Biochemist: How do you grip a surface whose helices mix aromatic and aliphatic side chains with charges of both signs? The target is an archaeal protein containing a PadR transcription regulator N-terminal domain, and the binder is a nanobody.

Target: MPDTTRYKYIGHPIRLMSRVPDSEECCPPSCCDMRGMLSFQILWELSKKPMNGQELARRIAERRGSRPTPGTIYPALRDLAVRKLIDGTSDGKQVVYTLTETGKQGLVEARRYFYHAFGDIFEDCKTSHSV

Starting nanobody: EVQLVESGGGLVQPGGSLRLSCAASGRIPITYAMGWYRQAPGKGRELVAGIRALSGRTGYADSVKGRFTISRDNAKNTLYLQMNSLRPEDTAVYYCAFEEIRIGVTEVDFKNYWGQGTLVTVSS

Here is the predicted structure of the unmutated complex.
């Protein structure tokens, strides 16, 4: 019986062990400006389900540690809608956004680019129990 | 689509060395990892050495650590396996493999591409 757990296996996903506390260390770092990529995050969140701008802002805040202001998020949503990457549908009280087919294609291209640009930064993460 | 051609196999005495090459041509996919597998007569194909495409991090089977070195030349789209201190049990057909990472809207999956193999025989 082969023991594949003892070999470095081609194609084996890197096991990531999170050592980051959920609440205190979810703040933007002081070392560098990490505020970019809002449109990418919007497209990614909308790939999961349709939602309005307030829910988008909340979900992005959970990941970034700071909430995008209305003056930041709504211009980004308007730009994405003008570019036909998302659709907004009003129900009278709120606008619910969805990805278009063009938006889905754009998200695939953006995810591929992000993987190429950043995909290796987690390969050097050490496990806490590697003695 | 990508084509992989191995070369450098042959007959060598125990303790000798060989260097395998794998030339990649055609449309090279977004690659997660590249590696060398081997298959001895009557046995299954096993991973020998791998290298992660973005970071260059390497890994080896325990049976070859310290003797084999995987490397690559991105300008030539070529993967190498330097095999030193060869033993009769290293006798096998050696295969080059590329693992594509396929990224969709929300999904990720992987597809392997294989060369035809090159025979390495270690015999006195």
């Amino acid at each position: 019986m082969p023991d594949t757990t003892r070999y470095k296996y081609i194609g084996h996903p890197i096991r990531l062990m999170s050592r980051v506390p959920d609440s205190e260390e979810c703040c933007p770092p002081s070392c560098c400006d990490m505020r970019g990529m809002l449109s990418f995050q919007i497209l990614w969140e909308l790939s999961k389900k349709p939602m309005n701008g307030q829910e988008l802002a909340r979900r992005i805040a959970e990941r970034r540690g700071s909430r995008p202001t209305p003056g930041t998020i709504y211009p980004a949503l308007r730009d994405l809608a003008v570019r036909k990457l998302i659709d907004g549908t009003s129900d009278g009280k709120q606008v619910v956004y969805t990805l278009t087919e063009t938006g889905k294609q754009g998200l695939v291209e953006a995810r591929r680019y992000f993987y190429h640009a950043f995909g290796d930064i987690f390969e050097d993460c050490k496990t806490s129990h590697s003695v | 689509e990508v084509q992989l051609v191995e070369s450098g196999g042959g007959l060598v005495q125990p303790g000798g060395s060989l260097r395998l090459s794998c030339a990649a041509s055609g449309r090279i996919p977004i690659t997660y990892a590249m590696g060398w597998y081997r298959q001895a007569p009557g046995k299954g194909r096993e991973l020998v050495a791998g290298i992660r495409a973005l970071s260059g991090r390497t890994g080896y089977a325990d049976s070859v650590k310290g003797r084999f070195t995987i490397s690559r030349d991105n300008a030539k789209n070529t993967l190498y396996l330097q095999m030193n201190s060869l033993r009769p049990e290293d006798t096998a057909v050696y295969y080059c493999a590329f693992e594509e990472i396929r990224i969709g809207v929300t999904e990720v999956d992987f597809k392997n591409y294989w060369g035809q193999g090159t025979l390495v025989t270690v015999s006195s």

Structural biologist: At the outset, CDR1 and CDR3 meet the target helix bearing R111, R112 and Y115, while CDR2 reaches its acidic D120, E123 and D124. Numbering is sequential along each chain. All structures and binding effects here are computed by a model, not measured.

Biochemist: After A33W in CDR1 and R57Y in CDR2, does the nanobody bind more or less avidly?

Structural biologist: More avidly, the prediction suggests, so this becomes the baseline. Position 57 trades a salt bridge to target D124 and a backbone hydrogen bond at E123 for aromatic packing along E123, D124 and C125. Binder W33 grazes target I10 and G11, where alanine had no lasting contact. The pose also moves, and neither edit can be credited alone.

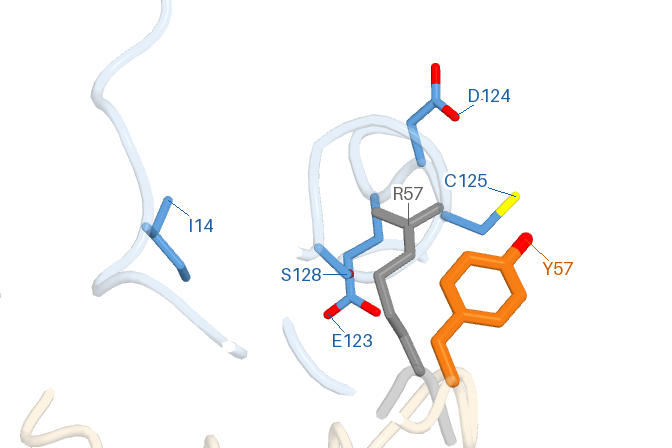
R57Y near target E123, D124 and C125, with the old side chain gray, the new one orange and target residues blue. Throughout, dashed lines are the polar contacts of just the one model drawn; the text goes by what most predictions agree on, which may be fewer bonds.

Biochemist: Do S55D in CDR2 and V105G in CDR3 leave affinity intact?

Structural biologist: No, predicted affinity drops sharply, with no reliable placement. Binder S55 hydrogen-bonds to target E123, while V105 rests against target K104 and V108 and bonds through its backbone to R111. Charge repulsion from aspartate or lost packing with glycine could be responsible.

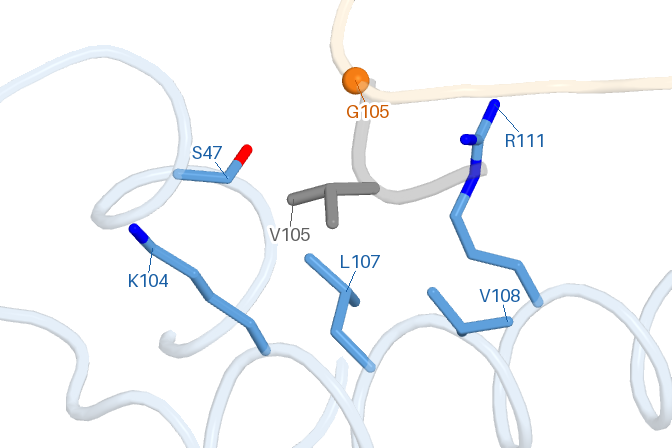
V105G, laid onto the earlier pose, near target K104, V108 and R111.

Biochemist: Can R52S in CDR2 be regarded as beneficial?

Structural biologist: No, it is modelled as detrimental. The arginine only brushes target H12, E123, T127 and S128, whereas serine hydrogen-bonds to E123. Perhaps positive charge near that acid is worth more than the new bond.

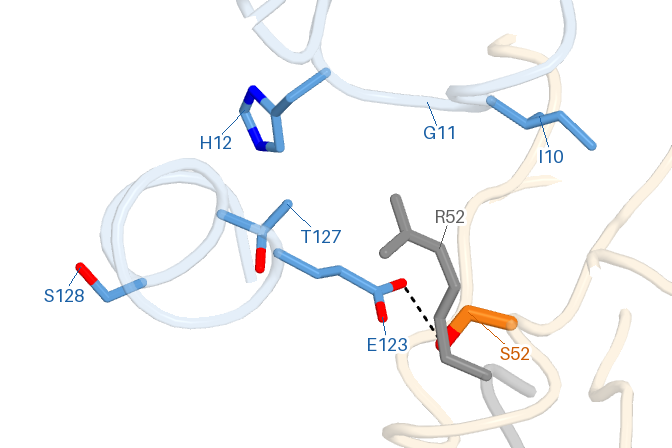
R52S among target H12, E123, T127 and S128.

Biochemist: How does Y57F alter recognition?

Structural biologist: Predicted recognition is essentially unchanged, and tyrosine stays. Despite a shifted pose, either ring lies along target E123, D124 and C125, so the hydroxyl seems dispensable.

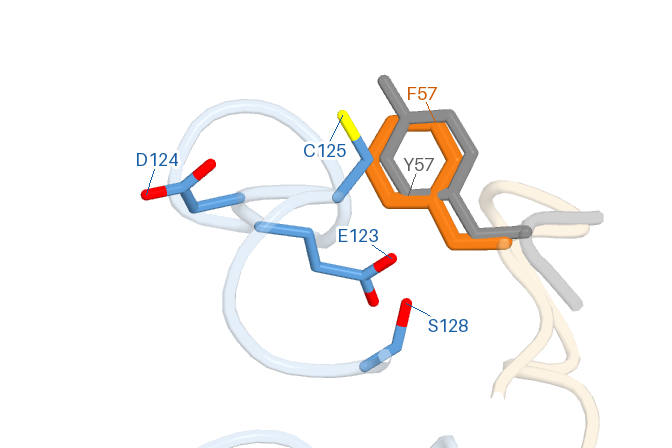
Y57F beside target E123, D124 and C125.

Biochemist: F110A in CDR3 would impair recognition. True?

Structural biologist: True, and severely, in the prediction. Alanine removes the ring that leans on target P13, and the model no longer settles on a complex. That ring may also brace CDR3.

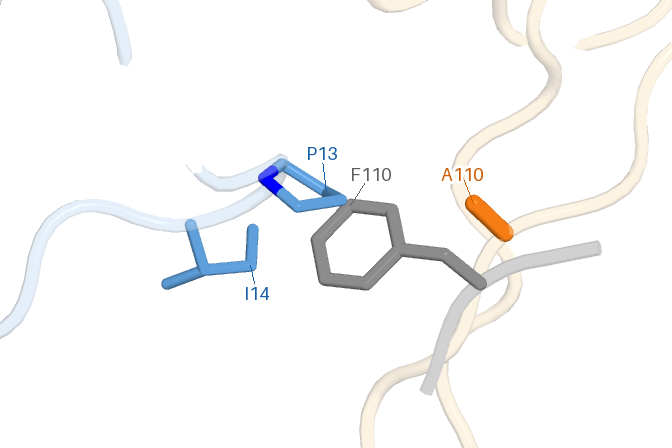
F110A near target P13 and I14.

Biochemist: Is binding gained or reduced with T106F in CDR3?

Structural biologist: Greatly reduced, by the calculation. Threonine sits against target W44 and S47; with phenylalanine, the placement becomes uncertain. A rigid, broad ring may fit poorly there.

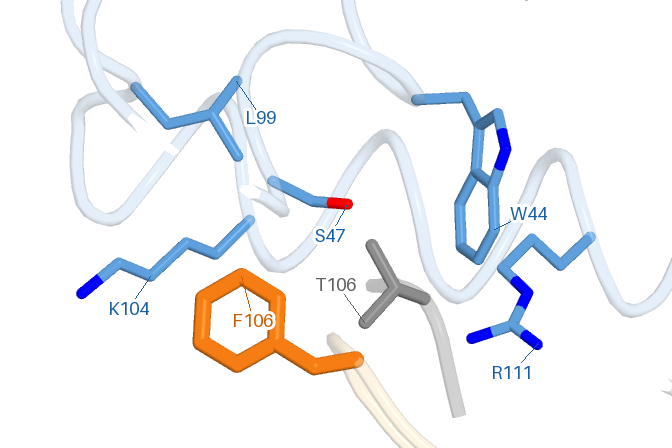
T106F near target W44 and S47.

Biochemist: And after T106R, is binding more or less avid?

Structural biologist: More avid, the model indicates, making this the baseline. Arginine keeps the contacts with target W44 and S47 and reaches K48 too. Size alone therefore cannot explain the phenylalanine result. A flexible chain can probably follow this surface while leaving its charge solvated, even near a lysine.

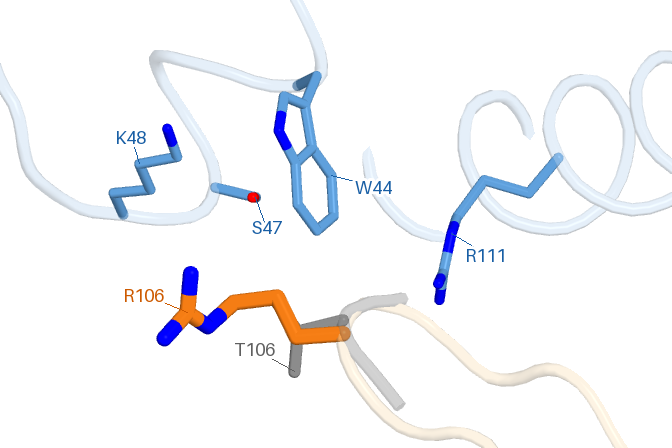
T106R beside target W44, S47 and K48.

Biochemist: Do I30E in CDR1 and G59R in CDR2 preserve affinity?

Structural biologist: No, computed affinity falls. Position 30 exchanges packing against target R112 and Y115 for a salt bridge to R112 and a hydrogen bond to H116. Binder G59 skims target V131, but arginine there finds no stable partner. The pose moves and binder L54 leaves target Y115. Lost nonpolar contact may outweigh the polar gains, though either edit could be the cause.

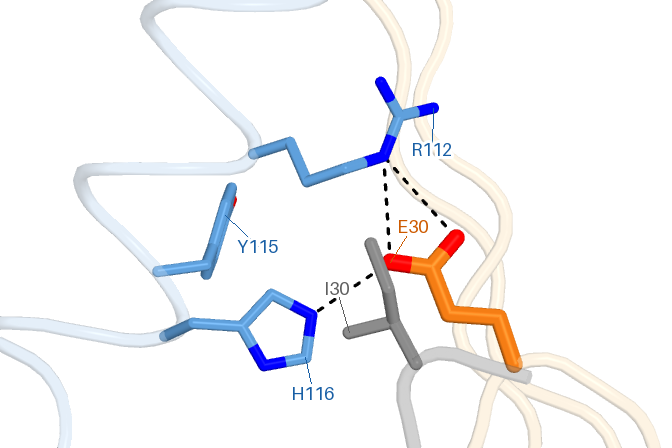
I30E near target R112, Y115 and H116.

Biochemist: Is I30V beneficial for engaging the target?

Structural biologist: No, it is predicted to be highly detrimental, leaving no convincing pose. Valine may be too short to cover target R112 and Y115 as isoleucine does, although the contacts hardly explain so large an effect from one carbon.

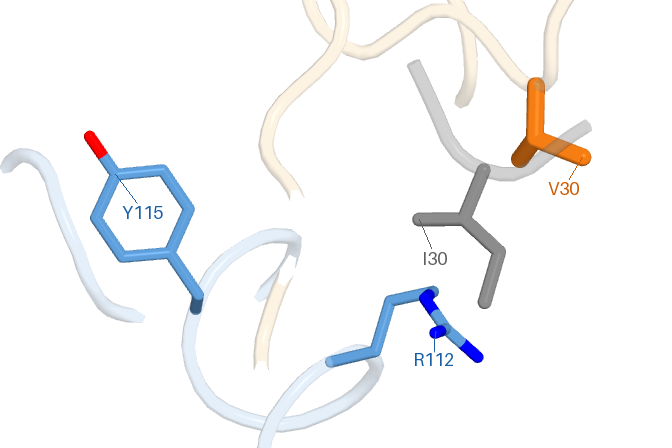
I30V beside target R112 and Y115.

Biochemist: What does I101R in CDR3 do to recognition?

Structural biologist: Modelled recognition worsens drastically, and docking becomes unreliable. Isoleucine lies against target Y115, and arginine probably brings a long, charged chain where a compact hydrophobe fits.

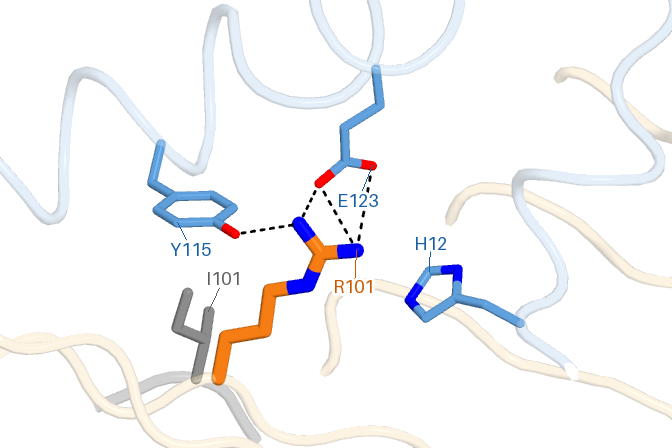
I101R near target H12, Y115 and E123.

Biochemist: Y57R in CDR2 with V105P in CDR3 would impair recognition. True?

Structural biologist: True, heavy impairment is expected, with no trustworthy pose. In this baseline, binder Y57 only grazes target D124 and K126, while V105 contacts target K104 and bonds through its backbone to R111. Proline could distort that backbone, but the return to arginine may contribute too.

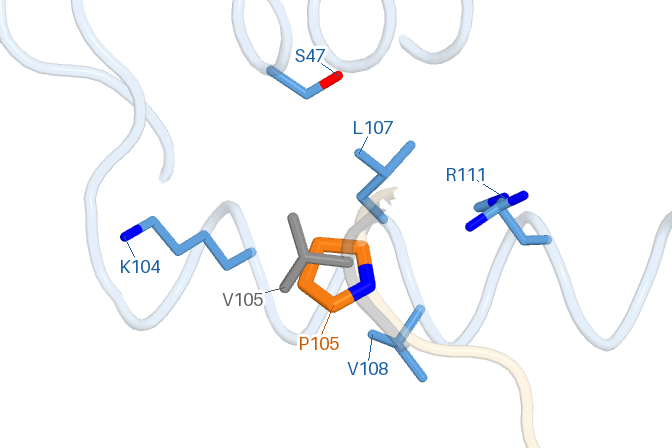
V105P near target K104, V108 and R111.

Biochemist: Is binding gained or reduced with E99Y and F110T, both in CDR3?

Structural biologist: Much reduced in the prediction, which yields no clear arrangement. Binder E99 just brushes target H12, and F110 has no persistent target contact in this baseline, so lost contacts explain little. A disturbed loop shape is plausible.

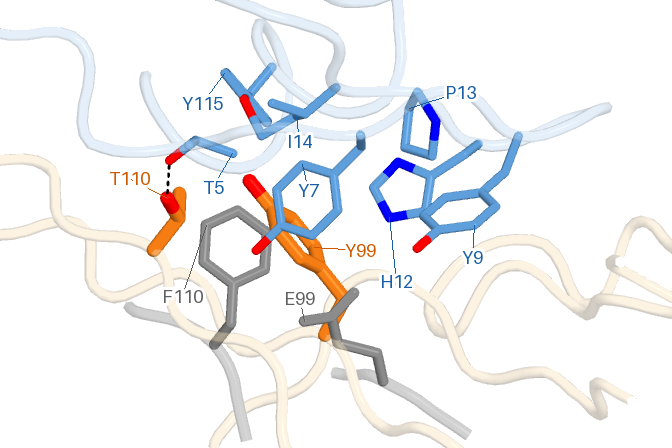
E99Y and F110T near target H12, P13 and I14.

Biochemist: After R52S and L54V together in CDR2, is binding more or less avid?

Structural biologist: Far less avid, the model suggests, and it cannot place the nanobody securely. Binder R52 now forms a salt bridge with target E123, and L54 covers target Y115 and G119. Serine removes the charge and valine shortens the reach. R52S alone was milder, but on a different baseline, so valine's share is uncertain.

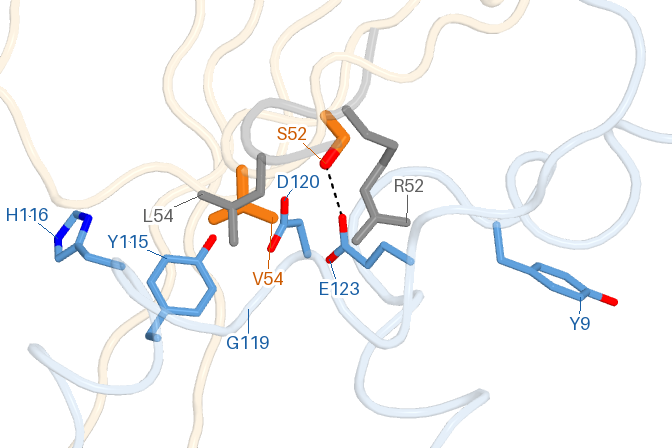
R52S and L54V near target Y115, G119 and E123.

Biochemist: Does P29D in CDR1 leave affinity intact?

Structural biologist: Predicted affinity actually increases, and the edit joins the baseline. Proline makes no lasting target contact, whereas aspartate forms a salt bridge with target R112. Binder L54 also gains target D120, while Y32 loses target H12. Unlike I30E, this edit pairs with R112 while keeping the neighbouring isoleucine, which may be why it helps.

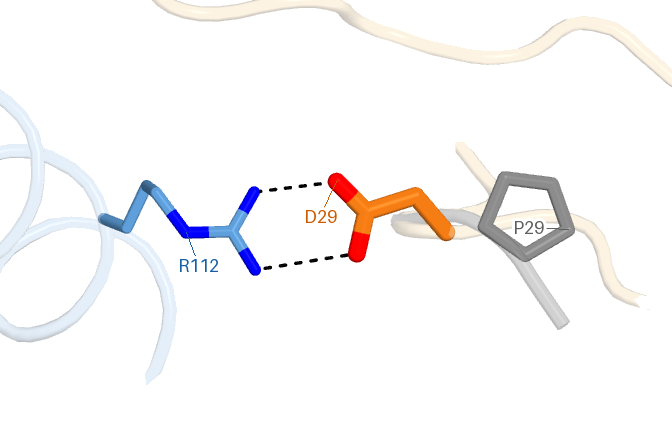
P29D beside target R112.

Biochemist: Can S55D on its own be considered beneficial?

Structural biologist: No, it is computed to be strongly detrimental. The serine's hydrogen bond to target E123 disappears, and aspartate merely skims target D120. The pose shifts, and binder Y57 loses target E123 and D124, although Y32 gains a hydrogen bond to E123. Repulsion among carboxylates is the likely reason. This edit might have sufficed for the earlier loss with V105G.

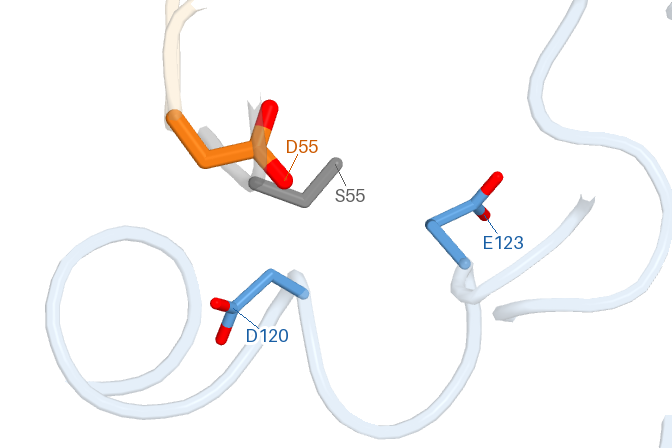
S55D near target D120 and E123.

Biochemist: How do I103D and F110Q in CDR3 alter recognition?

Structural biologist: Predicted recognition worsens greatly, with no dependable pose. Binder I103 spans target R111, R112 and Y115, and aspartate would sacrifice that nonpolar cover despite the nearby positive charges. F110 again has no regular target contact, yet every variant replacing it fares badly, so I103D cannot be blamed alone.

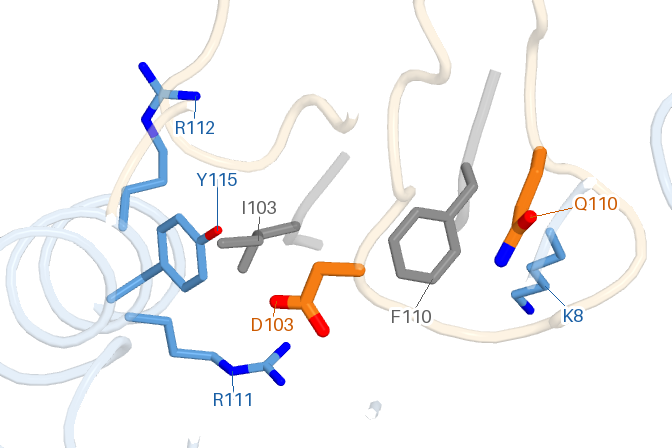
I103D and F110Q, laid onto the earlier pose, near target K8, R111, R112 and Y115.

Biochemist: Which design is best overall?

Structural biologist: The one carrying P29D, A33W, R57Y and T106R. Its predicted binding is far better than the starting design's, though confidence in the interface is only moderate.

Final nanobody: EVQLVESGGGLVQPGGSLRLSCAASGRIDITYWMGWYRQAPGKGRELVAGIRALSGYTGYADSVKGRFTISRDNAKNTLYLQMNSLRPEDTAVYYCAFEEIRIGVREVDFKNYWGQGTLVTVSS

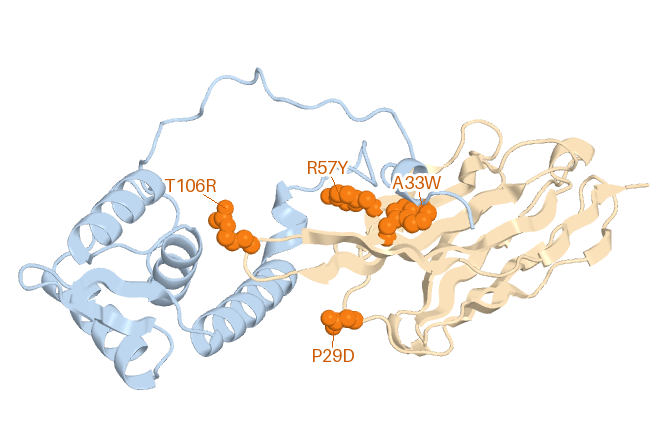
The whole final complex, with the target pale blue, the binder pale orange and side chains that differ from the start as orange spheres.

Biochemist: So what does this target want from a binder?

Structural biologist: The predictions favor aliphatic side chains around target Y115, supplied by binder I30, L54, I101 and I103, with the backbone of binder G104, V105 and E107 hydrogen-bonding to target R111. Binder framework residues add contacts near the target's N-terminus.

Around that core, they favor aspartate at binder 29 for target R112, and flexible arginine at 106 along target W44, S47 and K48. Facing target E123, they favor arginine at 52, a small neutral hydrogen-bond donor at 55 and an aromatic ring at 57, although that ring's benefit is not separated from that of W33.

They disfavor shortening or charging the core hydrophobes, placing an acid at binder 55 or phenylalanine at 106, and removing F110. New salt bridges look most useful where they leave the existing packing in place.